# Designing a nanobody against a Joostella CAP domain-containing protein

The target is a CAP domain-containing protein from Joostella.

Target sequence: MKSYLYFLSLMLFLSVVSCGNDNIEDEMQQEELTIAVNEGLEQQVIQEVNKFRVSKGLNALAYSEDAYQYAEAQTHYMIRTGSLNHDSFDERASSLSKSTNAIKVAENVAKGYTTAKDVVEGWILSEGHYINLVGSYSHTAVSVAQNSEGVLYYTQIFIKDQIK

Starting nanobody, numbered sequentially along the chain: QVQLQESGGGLVQPGGSLRLSCAASGSISGFLELGWYRQPPGKQREWVATILRNGGTVYADSVKGRFAISRDNAKNTVYLQMNDLKPEDTAVYYCNAYLSESQSWGQGTQVTVSS

This is the structural model for those sequences.
């Protein structure tokens, strides 16, 4: 009876440790779920900003894949440095202007909010962020990522196409 | 629902001034923002100026330095002082009060700047 119990305990322990494929698969599935939630928040922030803009009689902003690349880089940069900032914004704006012919570029950042509604309301209450929410723009992108502690960081880039 | 009524519009020559008023039927002190929008002839409505609950003011580039938004909470009134008016300022001007997903609009007042 004791030997059987030790054998069962050892088999369960070895099975948990030896079945690394199940642990690896679980970690990969959790990572995929985290990515999907972050991508859902990216969409929801754009939707909340557009709901606010349309309610004010302003144009909805279209998605920009080009702006997304720079928003993503800025979000990950802020996670690495652990602070909100606009470091190298002039370089991002210049590069976007060249690749998209944008004539105007702006940027909003945030951290610590857990819903799209709350981050957008936070921007509404801030002078520097509010002006971008109601500004004369045509396209936008949002990047959301979390740091190792689960804190969410947000970057939204706004661009205006060449005036026609 | 707070009701808003604009007044103070009219015909003015370029370089002139007007002061718009927006009277509210109830308290304005609790709104996240109070603002002015305008619709030029044949164009989409555009943002002009906002005063936030904390007292901060923000302006569209086209009016910065010429327009000033203010409020009087005791009178439940929002003001837009418009100086150095230009023909492109011709529009119907609307007052807006916003609290989260709830907002009120006035019916508008016409401003015409004629050269």
């Amino acid at each position: 009876m004791k030997s059987y119990l030790y054998f069962l305990s050892l088999m369960l322990f070895l099975s948990v440790v030896s079945c690394g494929n199940d642990n690896i698969e679980d970690e990969m599935q959790q990572e995929e779920l985290t990515i999907a939630v972050n991508e859902g928040l990216e969409q929801q922030v754009i939707q909340e900003v557009n709901k606010f803009r349309v309610s004010k009689g302003l144009n909805a902003l279209a998605y920009s894949e080009d702006a997304y690349q720079y928003a993503e880089a800025q979000t990950h940069y802020m996670i690495r440095t652990g602070s909100l900032n606009h470091d190298s914004f002039d370089e991002r704006a210049s590069s976007l202007s060249k690749s998209t012919n944008a004539i105007k570029v702006a940027e909003n950042v945030a951290k610590g909010y857990t819903t799209a509604k709350d981050v957008v309301e936070g921007w509404i209450l801030s002078e520097g962020h509010y002006i971008n929410l109601v500004g004369s723009y045509s396209h936008t992108a949002v990047s959301v990522a979390q740091n190792s502690e689960g804190v969410l960081y947000y970057t939204q880039i706004f661009i205006k196409d060449q005036i026609k | 629902q707070v009701q808003l009524q604009e007044s103070g519009g009219g015909l003015v020559q370029p370089g002139g001034s007007l002061r718009l008023s927006c009277a509210a039927s109830g308290s304005i002190s609790g709104f996240l923002e109070l603002g002015w929008y305008r619709q030029p002839p044949g164009k989409q409505r555009e943002w002009v100026a906002t005063i936030l609950r904390n007292g901060g003011t923000v302006y569209a580039d086209s009016v910065k330095g010429r327009f000033a938004i203010s409020r009087d909470n005791a009178k439940n009134t929002v003001y837009l002082q418009m100086n150095d008016l230009k023909p492109e300022d011709t529009a119907v001007y609307y007052c807006n009060a916003y609290l989260s997903e709830s907002q009120s609009w006035g019916q508008g007042t016409q401003v015409t700047v004629s050269s």

All structures and binding effects described here were predicted by computer, not measured in a laboratory.

## 1. E101D in CDR3

With E101D, predicted affinity held. The binder's E101 had formed salt bridges with the target's K51 and K117, while sitting close to the like-charged E48. The shorter aspartate kept only the bridge to K117. Losing an attraction and a repulsion together may have evened out, and the starting design remained the incumbent.

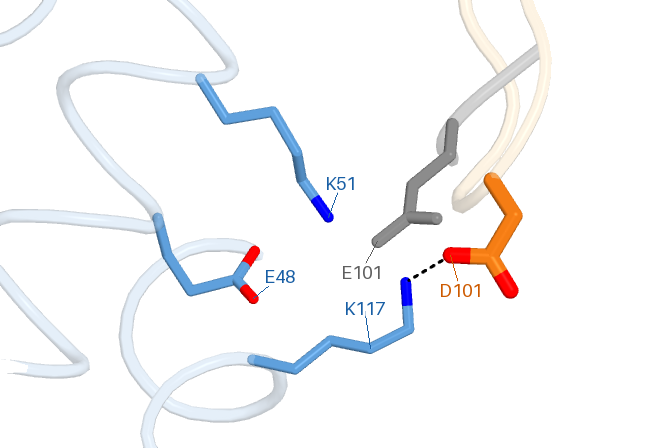
E101D near the target's E48, K51 and K117, with the old side chain in gray, the new one in orange and target residues in blue. Each close-up shows one of several predicted models, with close polar atoms joined by dashes; the text goes by what most predictions agree on, which may be fewer bonds.

## 2. G56S in CDR2

The modelled grip of the G56S variant neither tightened nor loosened. The binder's glycine had only grazed the target's E127, whereas serine rested against it and made a hydrogen bond. An exposed hydrogen bond often just replaces one to water, which could explain the lack of gain. Glycine stayed.

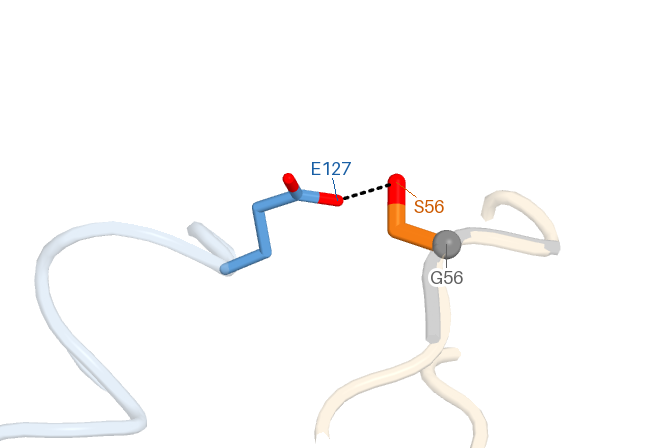
G56S beside the target's E127.

## 3. L52I in CDR2

L52I improved predicted binding. Leucine had leaned on the target's E127 and Y130, while isoleucine lay along L125, S126 and E127. The binder's V58 also picked up a contact with the target's I131. Isoleucine is equally large and hydrophobic but branches closer to the backbone, a shape that seemed to suit this stretch of helix and loop. This design became the incumbent.

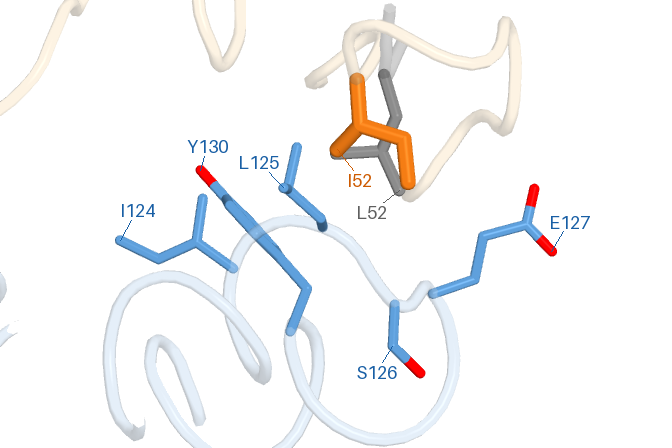
L52I among the target's I124, L125, S126, E127 and Y130.

## 4. G56L in CDR2

The computed effect of G56L was strongly unfavorable for binding. Glycine had sat at the edge of the target's E127, and with leucine in its place the complex could not be modelled reliably. Since serine had been tolerated earlier, a bulky, greasy side chain may have been too much for this spot next to a charged residue. The mutation was dropped.

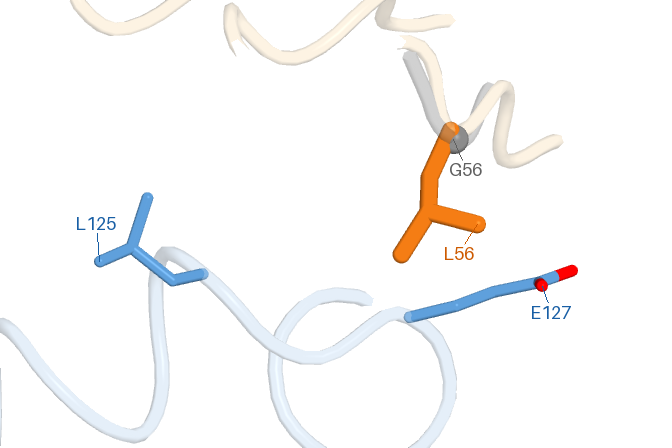
G56L with the target's L125 and E127.

## 5. V58N in CDR2

Relative to the incumbent, V58N made the predicted interaction weaker. Valine had touched the target's E127 and I131. Asparagine kept both contacts, reached Y130 and hydrogen-bonded to the backbone of E127, while the binder's I52 also met Y130. The added contacts did not pay off, perhaps because a polar amide gives up water to sit against nonpolar side chains. Valine was kept.

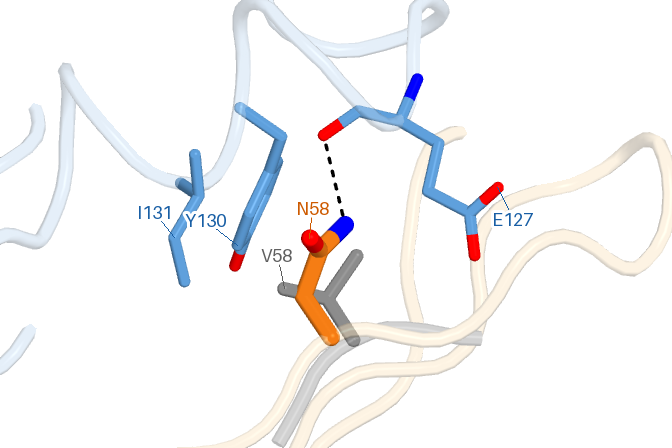
V58N against the target's E127, Y130 and I131.

## 6. Y98R in CDR3

As a result of Y98R, predicted affinity increased. The tyrosine had rested on the target's F52 and K56, and arginine traded those contacts for a hydrogen bond to S55.

Other binder residues shifted too. W47 gained the target's K56 and lost I131, I52 reached Y130, and R53 met L125. Y37 stopped resting against K56, and T57 lost a backbone hydrogen bond to E127. The benefit may have come from this wider resettling as much as from the arginine's own bond. Y98R joined L52I in the incumbent.

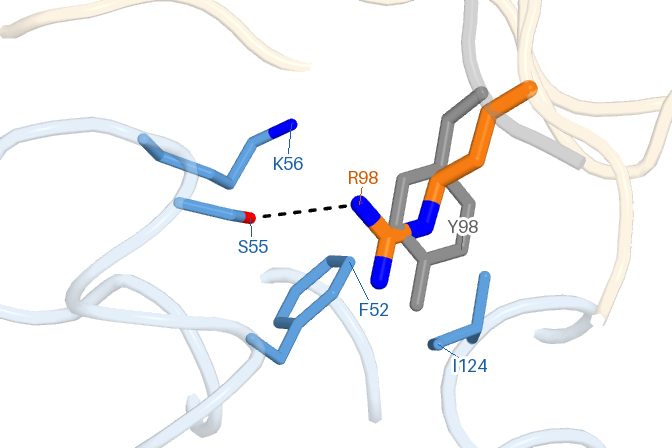
Y98R near the target's F52, S55, K56 and I124.

## 7. I52R in CDR2

The predicted grip of the I52R variant loosened sharply. Isoleucine had been nestled against the target's L125, S126, E127 and Y130, and the arginine variant found no convincing way to dock. Although E127 offered an opposite charge, the site probably needed a compact hydrophobic group more than a long, charged one. Isoleucine stayed.

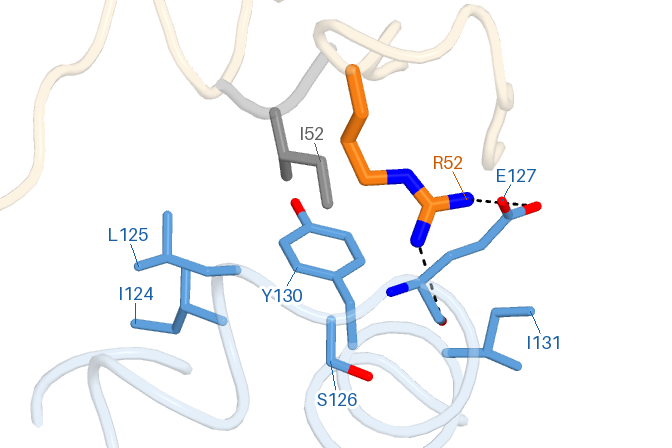
I52R with the target's I124, L125, S126, E127, Y130 and I131.

## 8. E101Y in CDR3

E101Y greatly weakened predicted binding. Glutamate's salt bridge to the target's K117 gave way to a tyrosine that hydrogen-bonded to E48 and lay against E48, K51 and K117. Elsewhere, the binder's Y37 regained the target's K56, and I52 lost E127. Aspartate had kept the bridge at no cost, so an acid appeared to suit this lysine-rich patch better than a ring. The incumbent was unchanged.

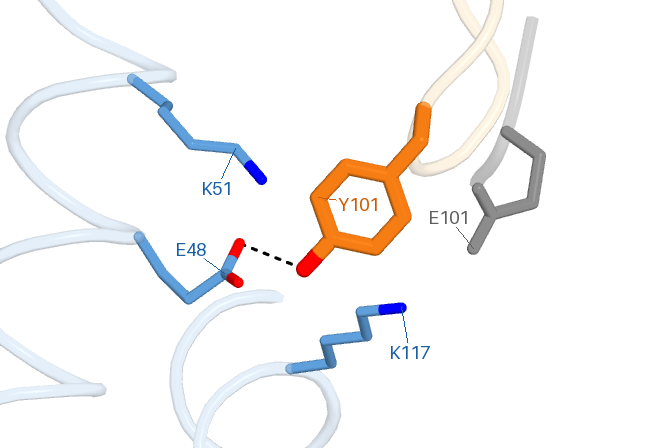
E101Y beside the target's E48, K51 and K117.

## 9. N54R in CDR2

For N54R, the modelled effect on binding was highly unfavorable. Asparagine had hydrogen-bonded to the backbone of the target's L125, and the variant yielded no trustworthy binding arrangement. A short amide can make such a bond at close range, where arginine may have been too long to fit. Asparagine was retained.

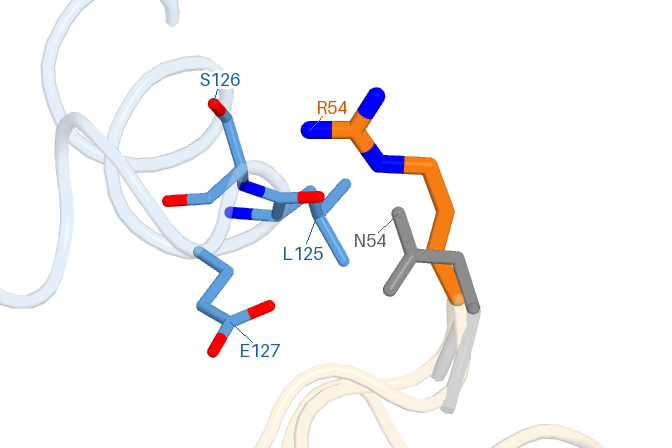
N54R laid onto the earlier design's pose, near the target's L125, S126 and E127.

## 10. T57K in CDR2

Compared with the incumbent, T57K made the computed interaction stronger. Threonine and lysine both only brushed the target's E127, and the one new contact was between the binder's Y37 and the target's K56. A positive charge near E127 might have helped at a distance, but the contacts did not really explain the gain. T57K was carried forward.

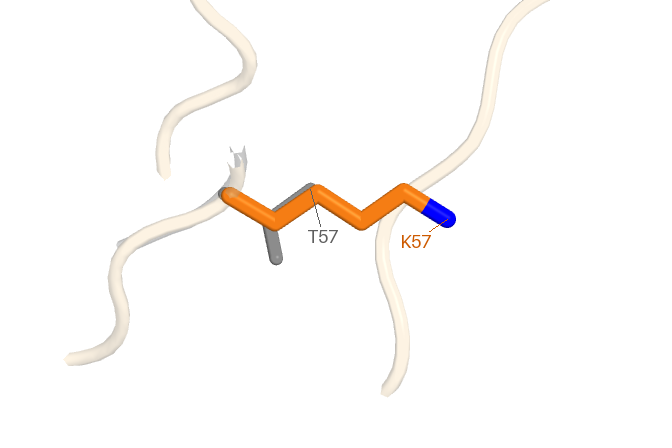
T57K, with no target residue close enough to be drawn.

## 11. S100R in CDR3

After S100R, predicted affinity stayed about level. Serine had hydrogen-bonded to the target's E121, while arginine formed salt bridges with D118 and E121 and lay against K117. Over in CDR2, N54 regained its bond to the backbone of the target's L125, but I52 lost E127 and V58 lost I131. Those losses may have offset the new charge pairs. Serine stayed.

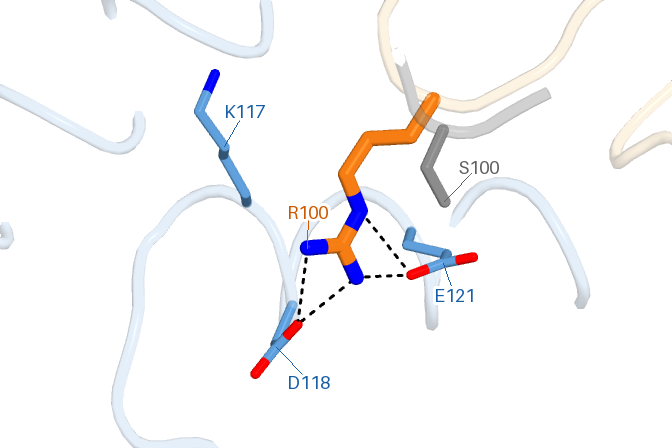
S100R near the target's K117, D118 and E121.

## 12. V58N in CDR2

With V58N made on an incumbent that now carried Y98R and T57K, the modelled grip loosened a great deal. Valine had touched the target's Y130 and I131, but asparagine reached only Y130. It also lacked the backbone hydrogen bond it had made in design 5, which may be why the penalty was larger here. The mutation was again set aside.

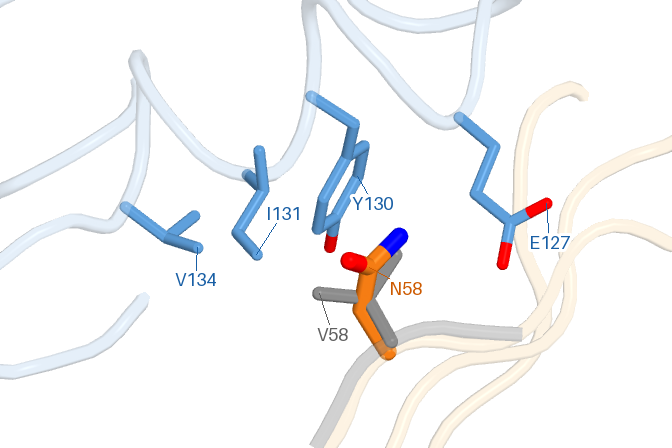
V58N with the target's E127, Y130, I131 and V134.

## 13. V58T in CDR2

V58T weakened predicted binding by a wide margin. Where valine had sat against the target's Y130 and I131, threonine only skimmed E127 and Y130. The binder's W47 gained I131 but lost the target's K56. Hydrogen bonds from Y37 to K56 and from R98 to S55 were replaced by bonds from N96 to K56 and from Q103 to the S55 backbone.

Threonine is nearly valine's shape, with a hydroxyl in place of one methyl group. Together with the asparagine results, this suggested that the position needed to be nonpolar. Valine remained.

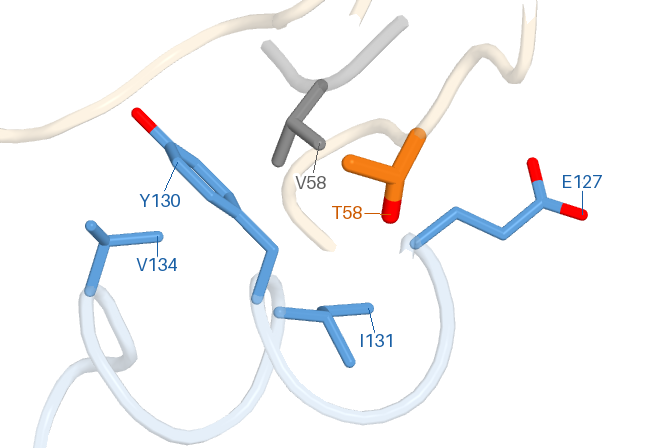
V58T with the target's E127, Y130, I131 and V134.

## 14. L32A in CDR1, with L99R and Q103E in CDR3

The joint effect of L32A, L99R and Q103E was favorable for predicted binding. L32 had pressed against the target's E121 and L125, which alanine scarcely reached. Position 99 had no lasting contact before or after, and position 103 lost its faint touch on the target's S55.

The new contacts arose elsewhere. The binder's E33 met the target's I124, and R98 formed a salt bridge with E121, giving up its hydrogen bond to S55 and its unfavorable closeness to the positive K56. V58 lost I131. The smaller alanine might have opened a path for R98, but no mutation was tested alone, so none could take the credit. All three entered the incumbent.

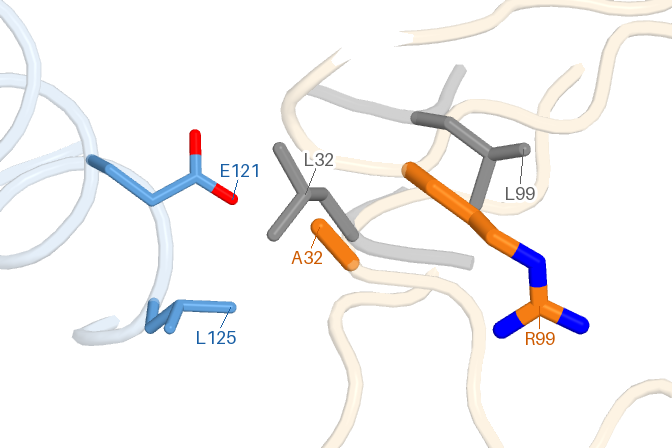
L32A and L99R, with the target's E121 and L125.

## 15. I52T in CDR2

Against the incumbent, I52T made the predicted interaction much weaker. Isoleucine had contacted the target's L125, S126, E127 and Y130, and with threonine no dependable bound structure emerged. Threonine branches at the same carbon but is smaller and polar, so branching alone was apparently not enough. The incumbent stood.

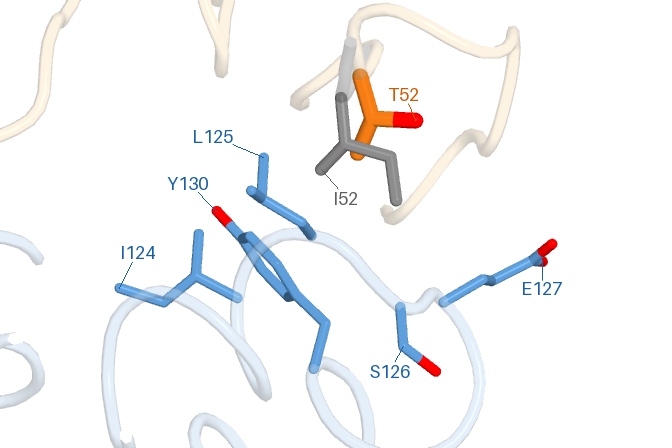
I52T laid onto the earlier design's pose, among the target's I124, L125, S126, E127 and Y130.

## What the predictions favor for this target

The best design overall was design 14, carrying L32A, L52I, T57K, Y98R, L99R and Q103E. It was predicted to bind far better than the starting nanobody, with a confidently modelled interface.

Final sequence: QVQLQESGGGLVQPGGSLRLSCAASGSISGFAELGWYRQPPGKQREWVATIIRNGGKVYADSVKGRFAISRDNAKNTVYLQMNDLKPEDTAVYYCNARRSESESWGQGTQVTVSS

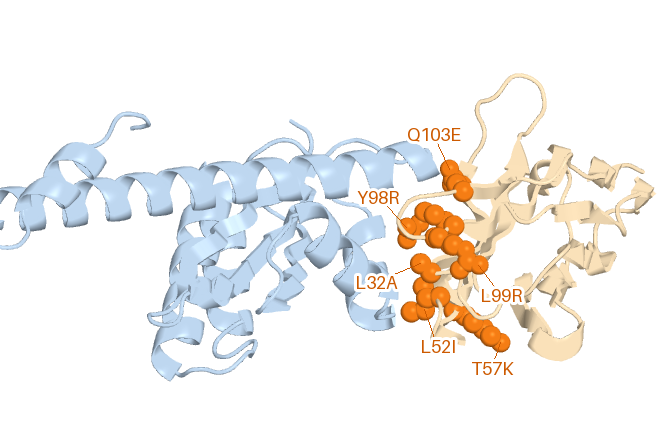
The whole final complex, with the target in pale blue, the binder in pale orange and the side chains that differ from the start as orange spheres.

The modelled interface centered on the target's K56 and Y130, both in helices. The binder's E33 bridged them, with a salt bridge to K56 and a hydrogen bond to Y130. Framework residues Y37 and W47 lay against K56, with W47 also covering Y130 and V134, and T50 hydrogen-bonded to Y130. These four binder residues were never varied, so the case for an acid, two aromatics and a hydroxyl there rests on their contacts alone.

Among the binder positions tested, the predictions favor compact hydrophobic side chains around the target's 125–131 stretch: isoleucine at 52 and valine at 58. They also favor asparagine over arginine at 54, a small residue at 56 and, for less clear reasons, lysine at 57. In CDR3 they favor arginine at 98, which ended up paired with the target's E121, and an acid at 101, although that residue made no steady contact in the final model. A32, R99 and E103 are supported only as a set.

The changes to avoid are polar or charged side chains at 52, polar ones at 58, and bulky replacements at 54, 56 and 101. Extra hydrogen bonds or salt bridges did not by themselves improve predicted binding, so each is best weighed against the nonpolar contact it might disturb.